The target is eukaryotic translation initiation factor 5A from Symbiodiniaceae.

Target sequence: MQRNLDNEMDFERTDAGASQTYQQQAGTIKKGSYVMLKGHPCKIMEVTTFSPGKHGHAKAHMVGLDIFTGKKYEETSQTSHNMDVPVVTKTEYPLMNLNADTGAVSLLRDNGELKIDLNLPAAPAGKPTEDDAKLQADILRAFAKDLLITLNVIAACGMEKVISFSATD

Starting minibinder: QRFVFGRFDRESVRESRQELRRLRRRIRELRQQLEQSGNNWRGRRELRRRLEALVERYRRLRQ

A model of the two together, with the target as the first chain:
């Protein structure tokens, strides 16, 4: 099930998404940072560095959660090897309108244009995380109270997701 | 005698929030009218101009 440490080269990262990434040595990756794991943009939850006695080269075992799906990914790399790191942005938008049936939101950009290409995180194909469902319900409740709402949106690798909000009476 | 700074601050914040909600409602209404305007390009241009003005007022009031 788990591959041998000697098969580390089988974990070579794909370059398919590299246009929105930059490189960083695996040995410098820390908990809480972002790394492409198995081609997925992940937030690192754990890093364990070790030296296999037979080889002498230090390796890092990384465990992360996909920013968008929450799925866990793991990868082991020599600490001297480069890994792709996604460019991650977080933006706050005032919520101007919400369609309760579809989850579609209208967000106010800094330049005065409305952003209309995003929906609240809902159950994709019948697999919602509990956090996504709770977030959607909380936003809907705040909207029904006519509160002033700001959505926090994370973006990476051409994908976006509402990850939190604030509301004021 | 003490000043009523707290009262003025709460009333000013409340008034600003009320105005923001009013602007948001008007923005929604104009967007709906724009979506329903069809091919009346002159009417659509006027609606867009009004929408832009309301959005700018909203942005400034939020700071």
């Amino acid at each position: 099930m788990q591959r041998n440490l000697d098969n580390e080269m089988d974990f070579e990262r794909t370059d398919a998404g590299a246009s929105q990434t930059y490189q960083q040595q695996a040995g410098t990756i820390k908990k809480g940072s972002y790394v492409m794991l198995k081609g997925h943009p992940c937030k690192i939850m754990e890093v364990t560095t070790f030296s296999p006695g037979k080889h002498g080269h230090a390796k890092a075992h990384m465990v992360g959660l996909d920013i968008f799906t929450g799925k866990k990914y793991e990868e082991t790399s020599q600490t001297s090897h480069n890994m792709d790191v996604p460019v991650v942005t977080k933006t706050e938008y005032p919520l101007m309108n919400l369609n309760a049936d579809t989850g579609a939101v209208s967000l106010l950009r800094d330049n005065g244009e409305l952003k209309i290409d995003l929906n609240l995180p809902a159950a994709p194909a019948g697999k919602p995380t509990e956090d996504d469902a709770k977030l959607q319900a909380d936003i809907l409740r705040a909207f029904a109270k006519d509160l002033l709402i700001t959505l926090n949106v994370i973006a990476a690798c051409g994908m976006e997701k509402v990850i939190s909000f604030s509301a004021t009476d | 005698q003490r000043f009523v700074f707290g009262r003025f601050d709460r009333e000013s914040v409340r008034e600003s929030r009320q105005e923001l909600r009013r602007l948001r409602r008007r923005i929604r209404e104009l967007r709906q009218q724009l979506e329903q305007s069809g091919n009346n390009w002159r009417g659509r241009r006027e609606l867009r101009r009004r929408l832009e003005a309301l959005v700018e007022r909203y942005r400034r009031l939020r700071q």

Every structure and outcome described here is a computed prediction, not an experimental measurement.

## Trial 1: Arg28→Ala

Arg28, on the binder's first helix, hydrogen-bonds to the backbone of target Met96 and lies against Asn97 and Phe143. With alanine in its place, the predicted verdict for binding is improvement, and this becomes the working design. Ala28 touches only Asn97, while binder Arg24 takes over the contact with Phe143. A smaller side chain may let the helix settle more comfortably against the target.

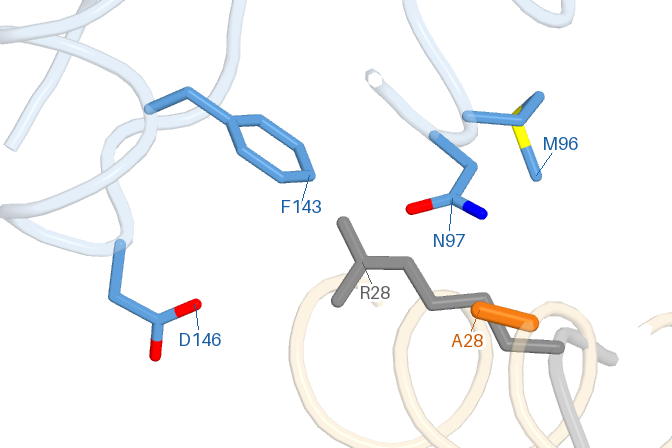
Arg28→Ala beside target Met96, Asn97 and Phe143, with the old side chain gray, the new one orange and target residues blue. Here and below, any dashes link polar atoms that lie close in one sampled model; a bond that most other predictions lack is treated as absent in the text.

## Trial 2: Val55→Ile

Val55, on the binder's second helix, rests on target Gly112. Checked computationally, isoleucine looks like an upgrade, and it is carried forward. Ile55 keeps Gly112 and also reaches target Leu114, which binder Arg31 stops touching. The extra carbon probably extends the hydrophobic packing.

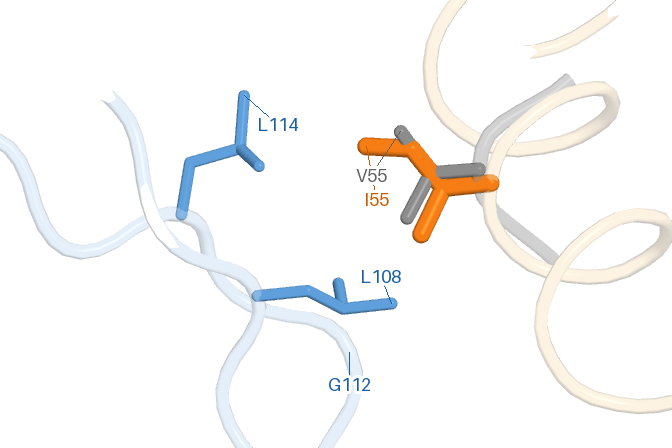
Val55→Ile with target Leu108, Gly112 and Leu114.

## Trial 3: Arg59→Pro

Arg59, a turn further along the second helix, hydrogen-bonds to the backbone of target Asp110 and touches Asn111 and Gly112. When proline enters the working design, predicted binding declines sharply, so arginine stays. No reliable bound arrangement emerges. Proline lacks the backbone NH that a helix uses for hydrogen bonding, and likely distorts this segment.

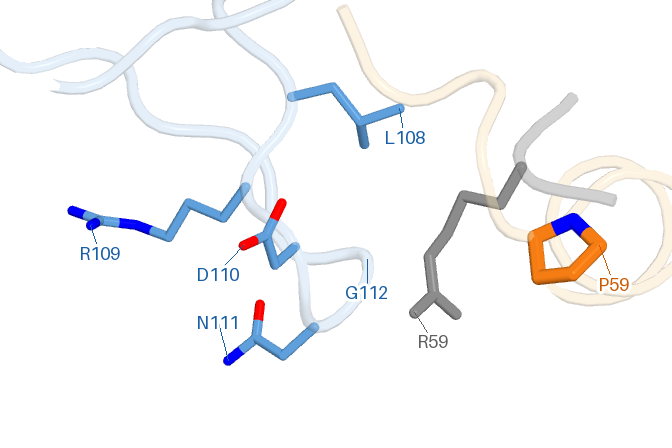
Arg59→Pro overlaid on the earlier design's pose, near target Asp110, Asn111 and Gly112.

## Trial 4: Tyr58→Trp

On the second helix, Tyr58 lies against target Met96 and Leu108. If we introduce tryptophan, we see much looser predicted binding, and the mutation is dropped. Trp58 keeps both contacts and adds target Pro94, which binder Arg62 loses. The contacts alone do not explain so large a loss, though the bigger ring may fit this patch awkwardly.

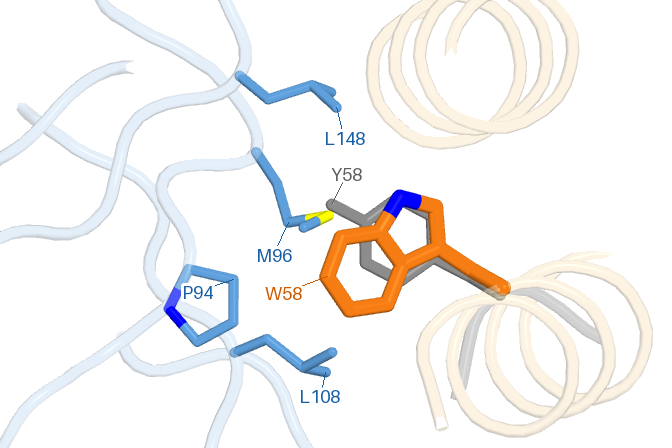
Tyr58→Trp among target Pro94, Met96, Leu108 and Leu148.

## Trial 5: Ala28→Met

Binder Ala28 touches only target Asn97. If methionine replaces it, the computed verdict is severe impairment, so alanine remains. Met28 reaches target Met96 and Leu114 instead, and among other shifts binder Ile55 loses Leu114. A long side chain here seems to disturb its neighbors' packing.

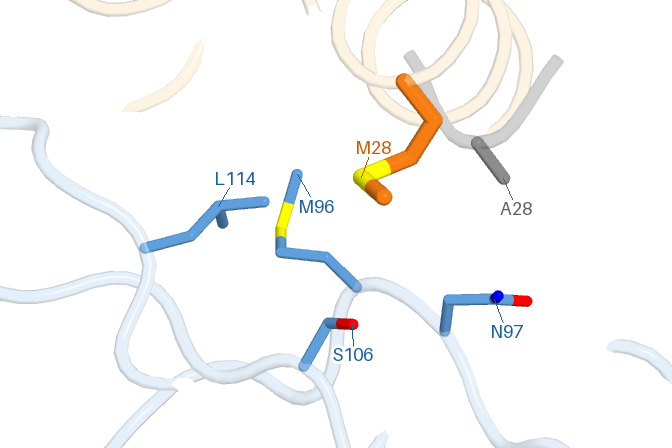
Ala28→Met with target Met96, Asn97, Ser106 and Leu114.

## Trial 6: Arg31→Leu

Arg31, on the first helix, currently leans on target Ile116. Modelled with leucine here, the binder looks better, and the mutation joins the working design. Leu31 meets target Leu114, a nonpolar partner that plausibly suits it better than it suits arginine. Binder Arg24 also moves its hydrogen bonding from the backbone of target Asp146 and Leu147 to that of Met96, which may contribute.

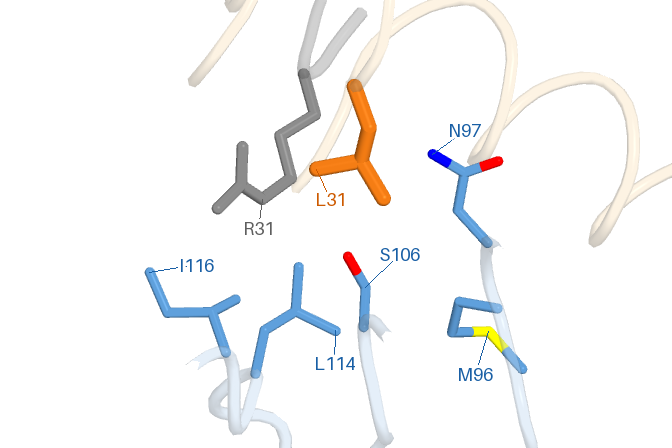
Arg31→Leu near target Met96, Leu114 and Ile116.

## Trial 7: Phe5→Asp

Phe5 sits in a binder loop and makes no lasting contact with the target. When aspartate is introduced, predicted binding holds steady, and the working design is unchanged. Asp5 finds no partner either, which probably explains why such different chemistry matters so little.

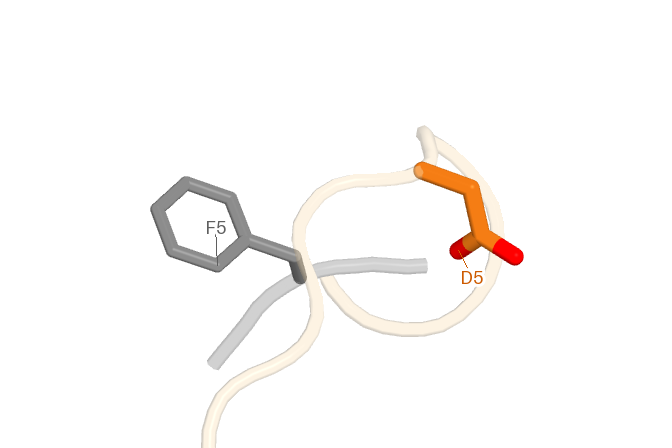
Phe5→Asp with the old binder overlaid on the new pose and no target residue close enough to draw.

## Trial 8: Gln32→Asn

Gln32, on the first helix, hydrogen-bonds to target Asn97. If we shorten it to asparagine, we can expect about the same binding, so glutamine stays. Asn32 bonds to the same partner, suggesting that either amide can span the gap.

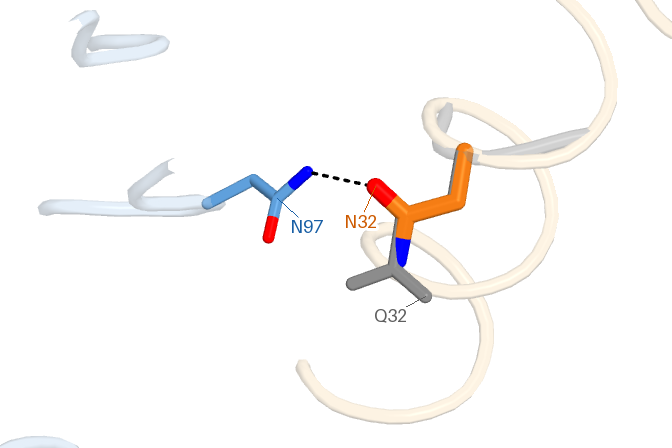
Gln32→Asn beside target Asn97.

## Trial 9: Ala28→Val

Binder Ala28 still rests against target Asn97. With valine, the predicted result is a large impairment, and alanine is retained. Val28 also touches Asn97, while binder Arg24 shifts its hydrogen bonding from the backbone of target Met96 back to Asp146 and Leu147. Since arginine, methionine and valine all fare worse than alanine, limited room is the likeliest reason. Valine's branching also suits a helix poorly.

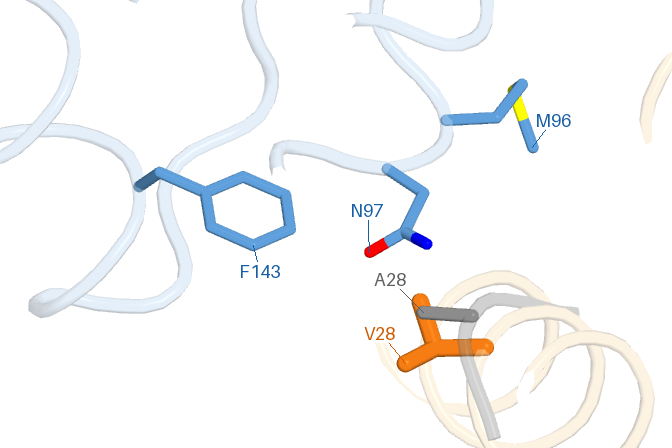
Ala28→Val with target Met96, Asn97 and Phe143.

## Trial 10: Arg59→Leu

Binder Arg59 engages the target loop from Asp110 to Gly112. In the calculation, leucine looks like a wash and is not adopted. Leu59 gives up the loop contacts but touches target Leu108, as binder Ile55 now does too. New hydrophobic packing may offset the lost hydrogen bond.

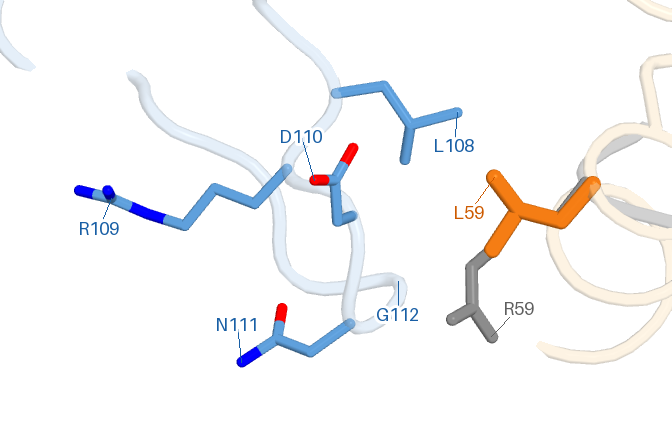
Arg59→Leu alongside target Leu108 through Gly112.

## Trial 11: Glu46→Asp

Glu46, on the second helix, has no stable partner on the target. When it becomes aspartate, modelled binding stays level, and glutamate is kept. Asp46 carries the same charge and also stays clear of the target, so the interface presumably feels little difference.

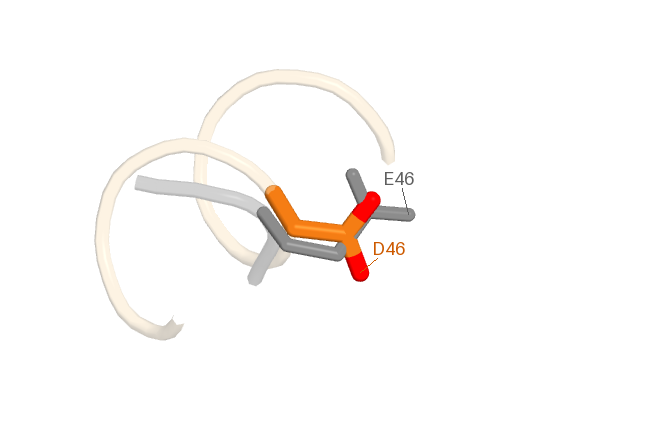
Glu46→Asp, with no target residue near enough to show.

## Trial 12: Leu61→Val

Leu61 lies near the end of the second helix, without consistent target contact. If we substitute valine, we see steady predicted binding, and leucine remains. Val61 does not engage the target either. Unlike position 28, this site tolerates valine, probably because it lies outside the interface.

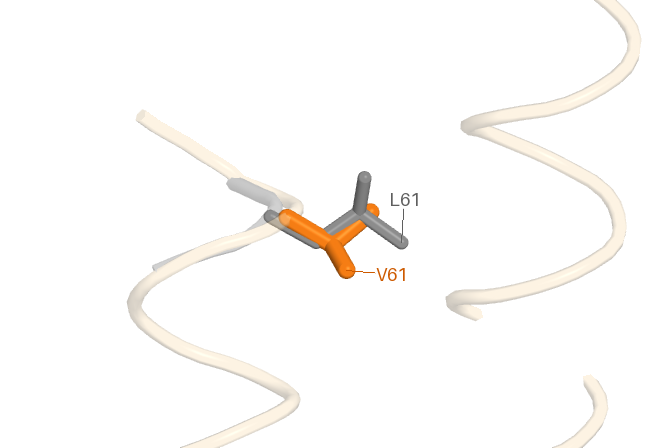
Leu61→Val, with no target residue within drawing range.

## Trial 13: Gln32→Arg

Binder Gln32 offers its amide to target Asn97. If arginine takes its place, the computed verdict is no real change, and the working design stands. Arg32 forms no persistent target contact, which suggests that the hydrogen bond contributes little.

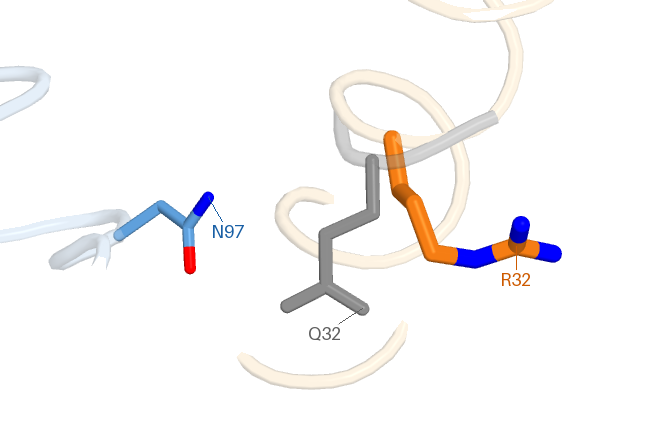
Gln32→Arg next to target Asn97.

## Trial 14: Arg17→Thr

Arg17, on the first helix, lies against target Leu148. Checked by computation, threonine looks like an even trade and is not carried forward. Thr17 only grazes target Leu148 and Asp169. Binder Leu20 and Arg21 still cover Leu148, perhaps making Arg17's contact dispensable.

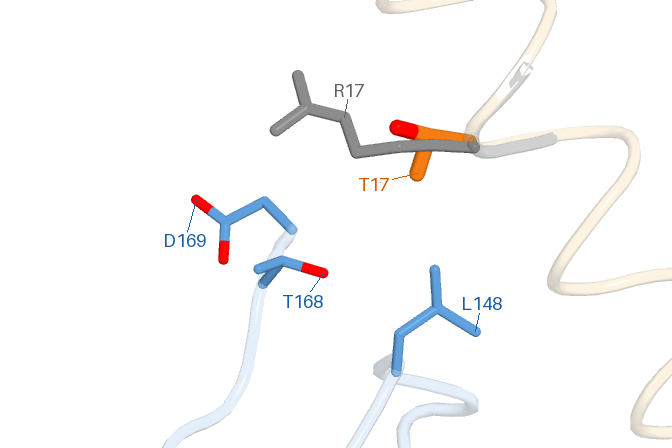
Arg17→Thr with target Leu148, Thr168 and Asp169.

## Trial 15: Arg59→Gln

Binder Arg59 bonds to the backbone of target Asp110 and rests on Asn111 and Gly112. When glutamine is introduced, predicted binding holds, and arginine stays. Gln59 touches target Leu108 and hydrogen-bonds to the backbone of Arg109 and Asp110. Glutamine and leucine both suit helices, so their tolerance supports the idea that proline's problem is backbone geometry.

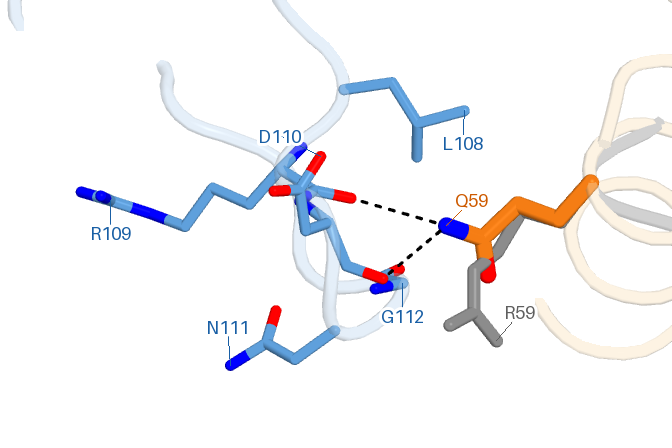
Arg59→Gln beside target Leu108, Arg109 and Asp110.

## Trial 16: Arg24→Tyr

Arg24, on the first helix, contacts target Met96 and Phe143, hydrogen-bonds to the Met96 backbone and forms a salt bridge with Asp146. If we introduce tyrosine, we see far looser predicted binding, so arginine is kept. The variant cannot be placed on the target with confidence. A rigid, neutral ring cannot supply the salt bridge and probably fits poorly where the flexible arginine lies.

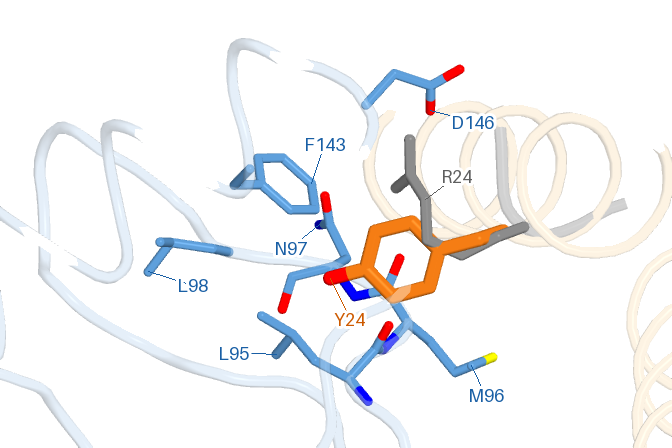
Arg24→Tyr overlaid on the earlier design's pose, near target Met96, Phe143 and Asp146.

## Trial 17: Gln32→Leu

Binder Gln32 has target Asn97 as its only partner. With leucine, the prediction is essentially unchanged binding, and glutamine remains. Leu32 has no regular target contact, again implying that the bond to Asn97 is optional.

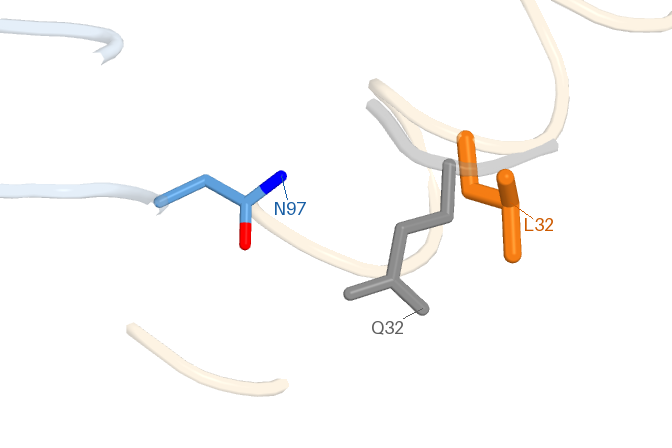
Gln32→Leu near target Asn97.

## Trial 18: Glu11→Ala

Glu11, early in the first helix, makes no sustained contact with the target. In the model, alanine looks neither better nor worse and is not adopted. Ala11 is equally unengaged, so the charge here appears unimportant to the interface.

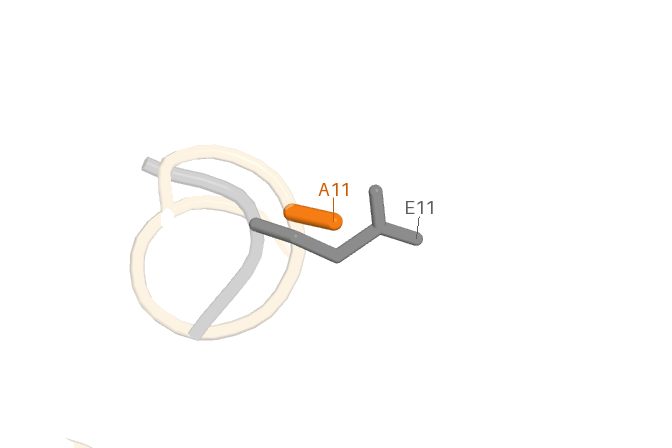
Glu11→Ala, with no target residue close enough to appear.

## The final design and what the target favors

The best design carries Arg28→Ala, Val55→Ile and Arg31→Leu. It is predicted to bind far better than the starting minibinder, with a confidently modelled interface.

Final sequence: QRFVFGRFDRESVRESRQELRRLRRRIAELLQQLEQSGNNWRGRRELRRRLEALIERYRRLRQ

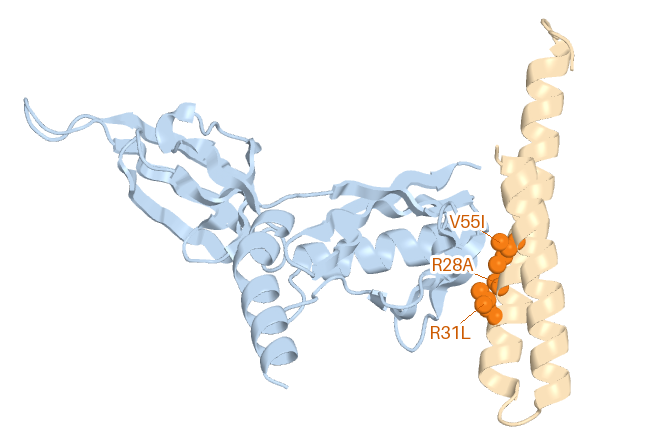
The whole final complex, with the target pale blue, the binder pale orange and side chains that differ from the start as orange spheres.

The predictions favor a binder that covers the target's nonpolar strand residues with side chains of well-matched size. Binder Leu31 and Ile55 share target Leu114, binder Tyr58 covers target Met96 and Leu108, and binder Ile27 also meets Met96. They also favor arginine at position 24, where it combines packing, a backbone hydrogen bond and a salt bridge to target Asp146. Binder Leu20, Arg21 and Arg25 add contacts around target Asp146 and Leu148, and binder Arg62 meets target Pro94, though none of these, nor Ile27, is tested by mutation.

Position 28 does best with a small side chain, alanine. Position 59 accepts helix-friendly residues, whether charged, polar or nonpolar, and positions 5, 11, 17, 32, 46 and 61 tolerate the substitutions tried without gain. The predictions argue against extra bulk at 28, tryptophan at 58, proline at 59 and tyrosine at 24.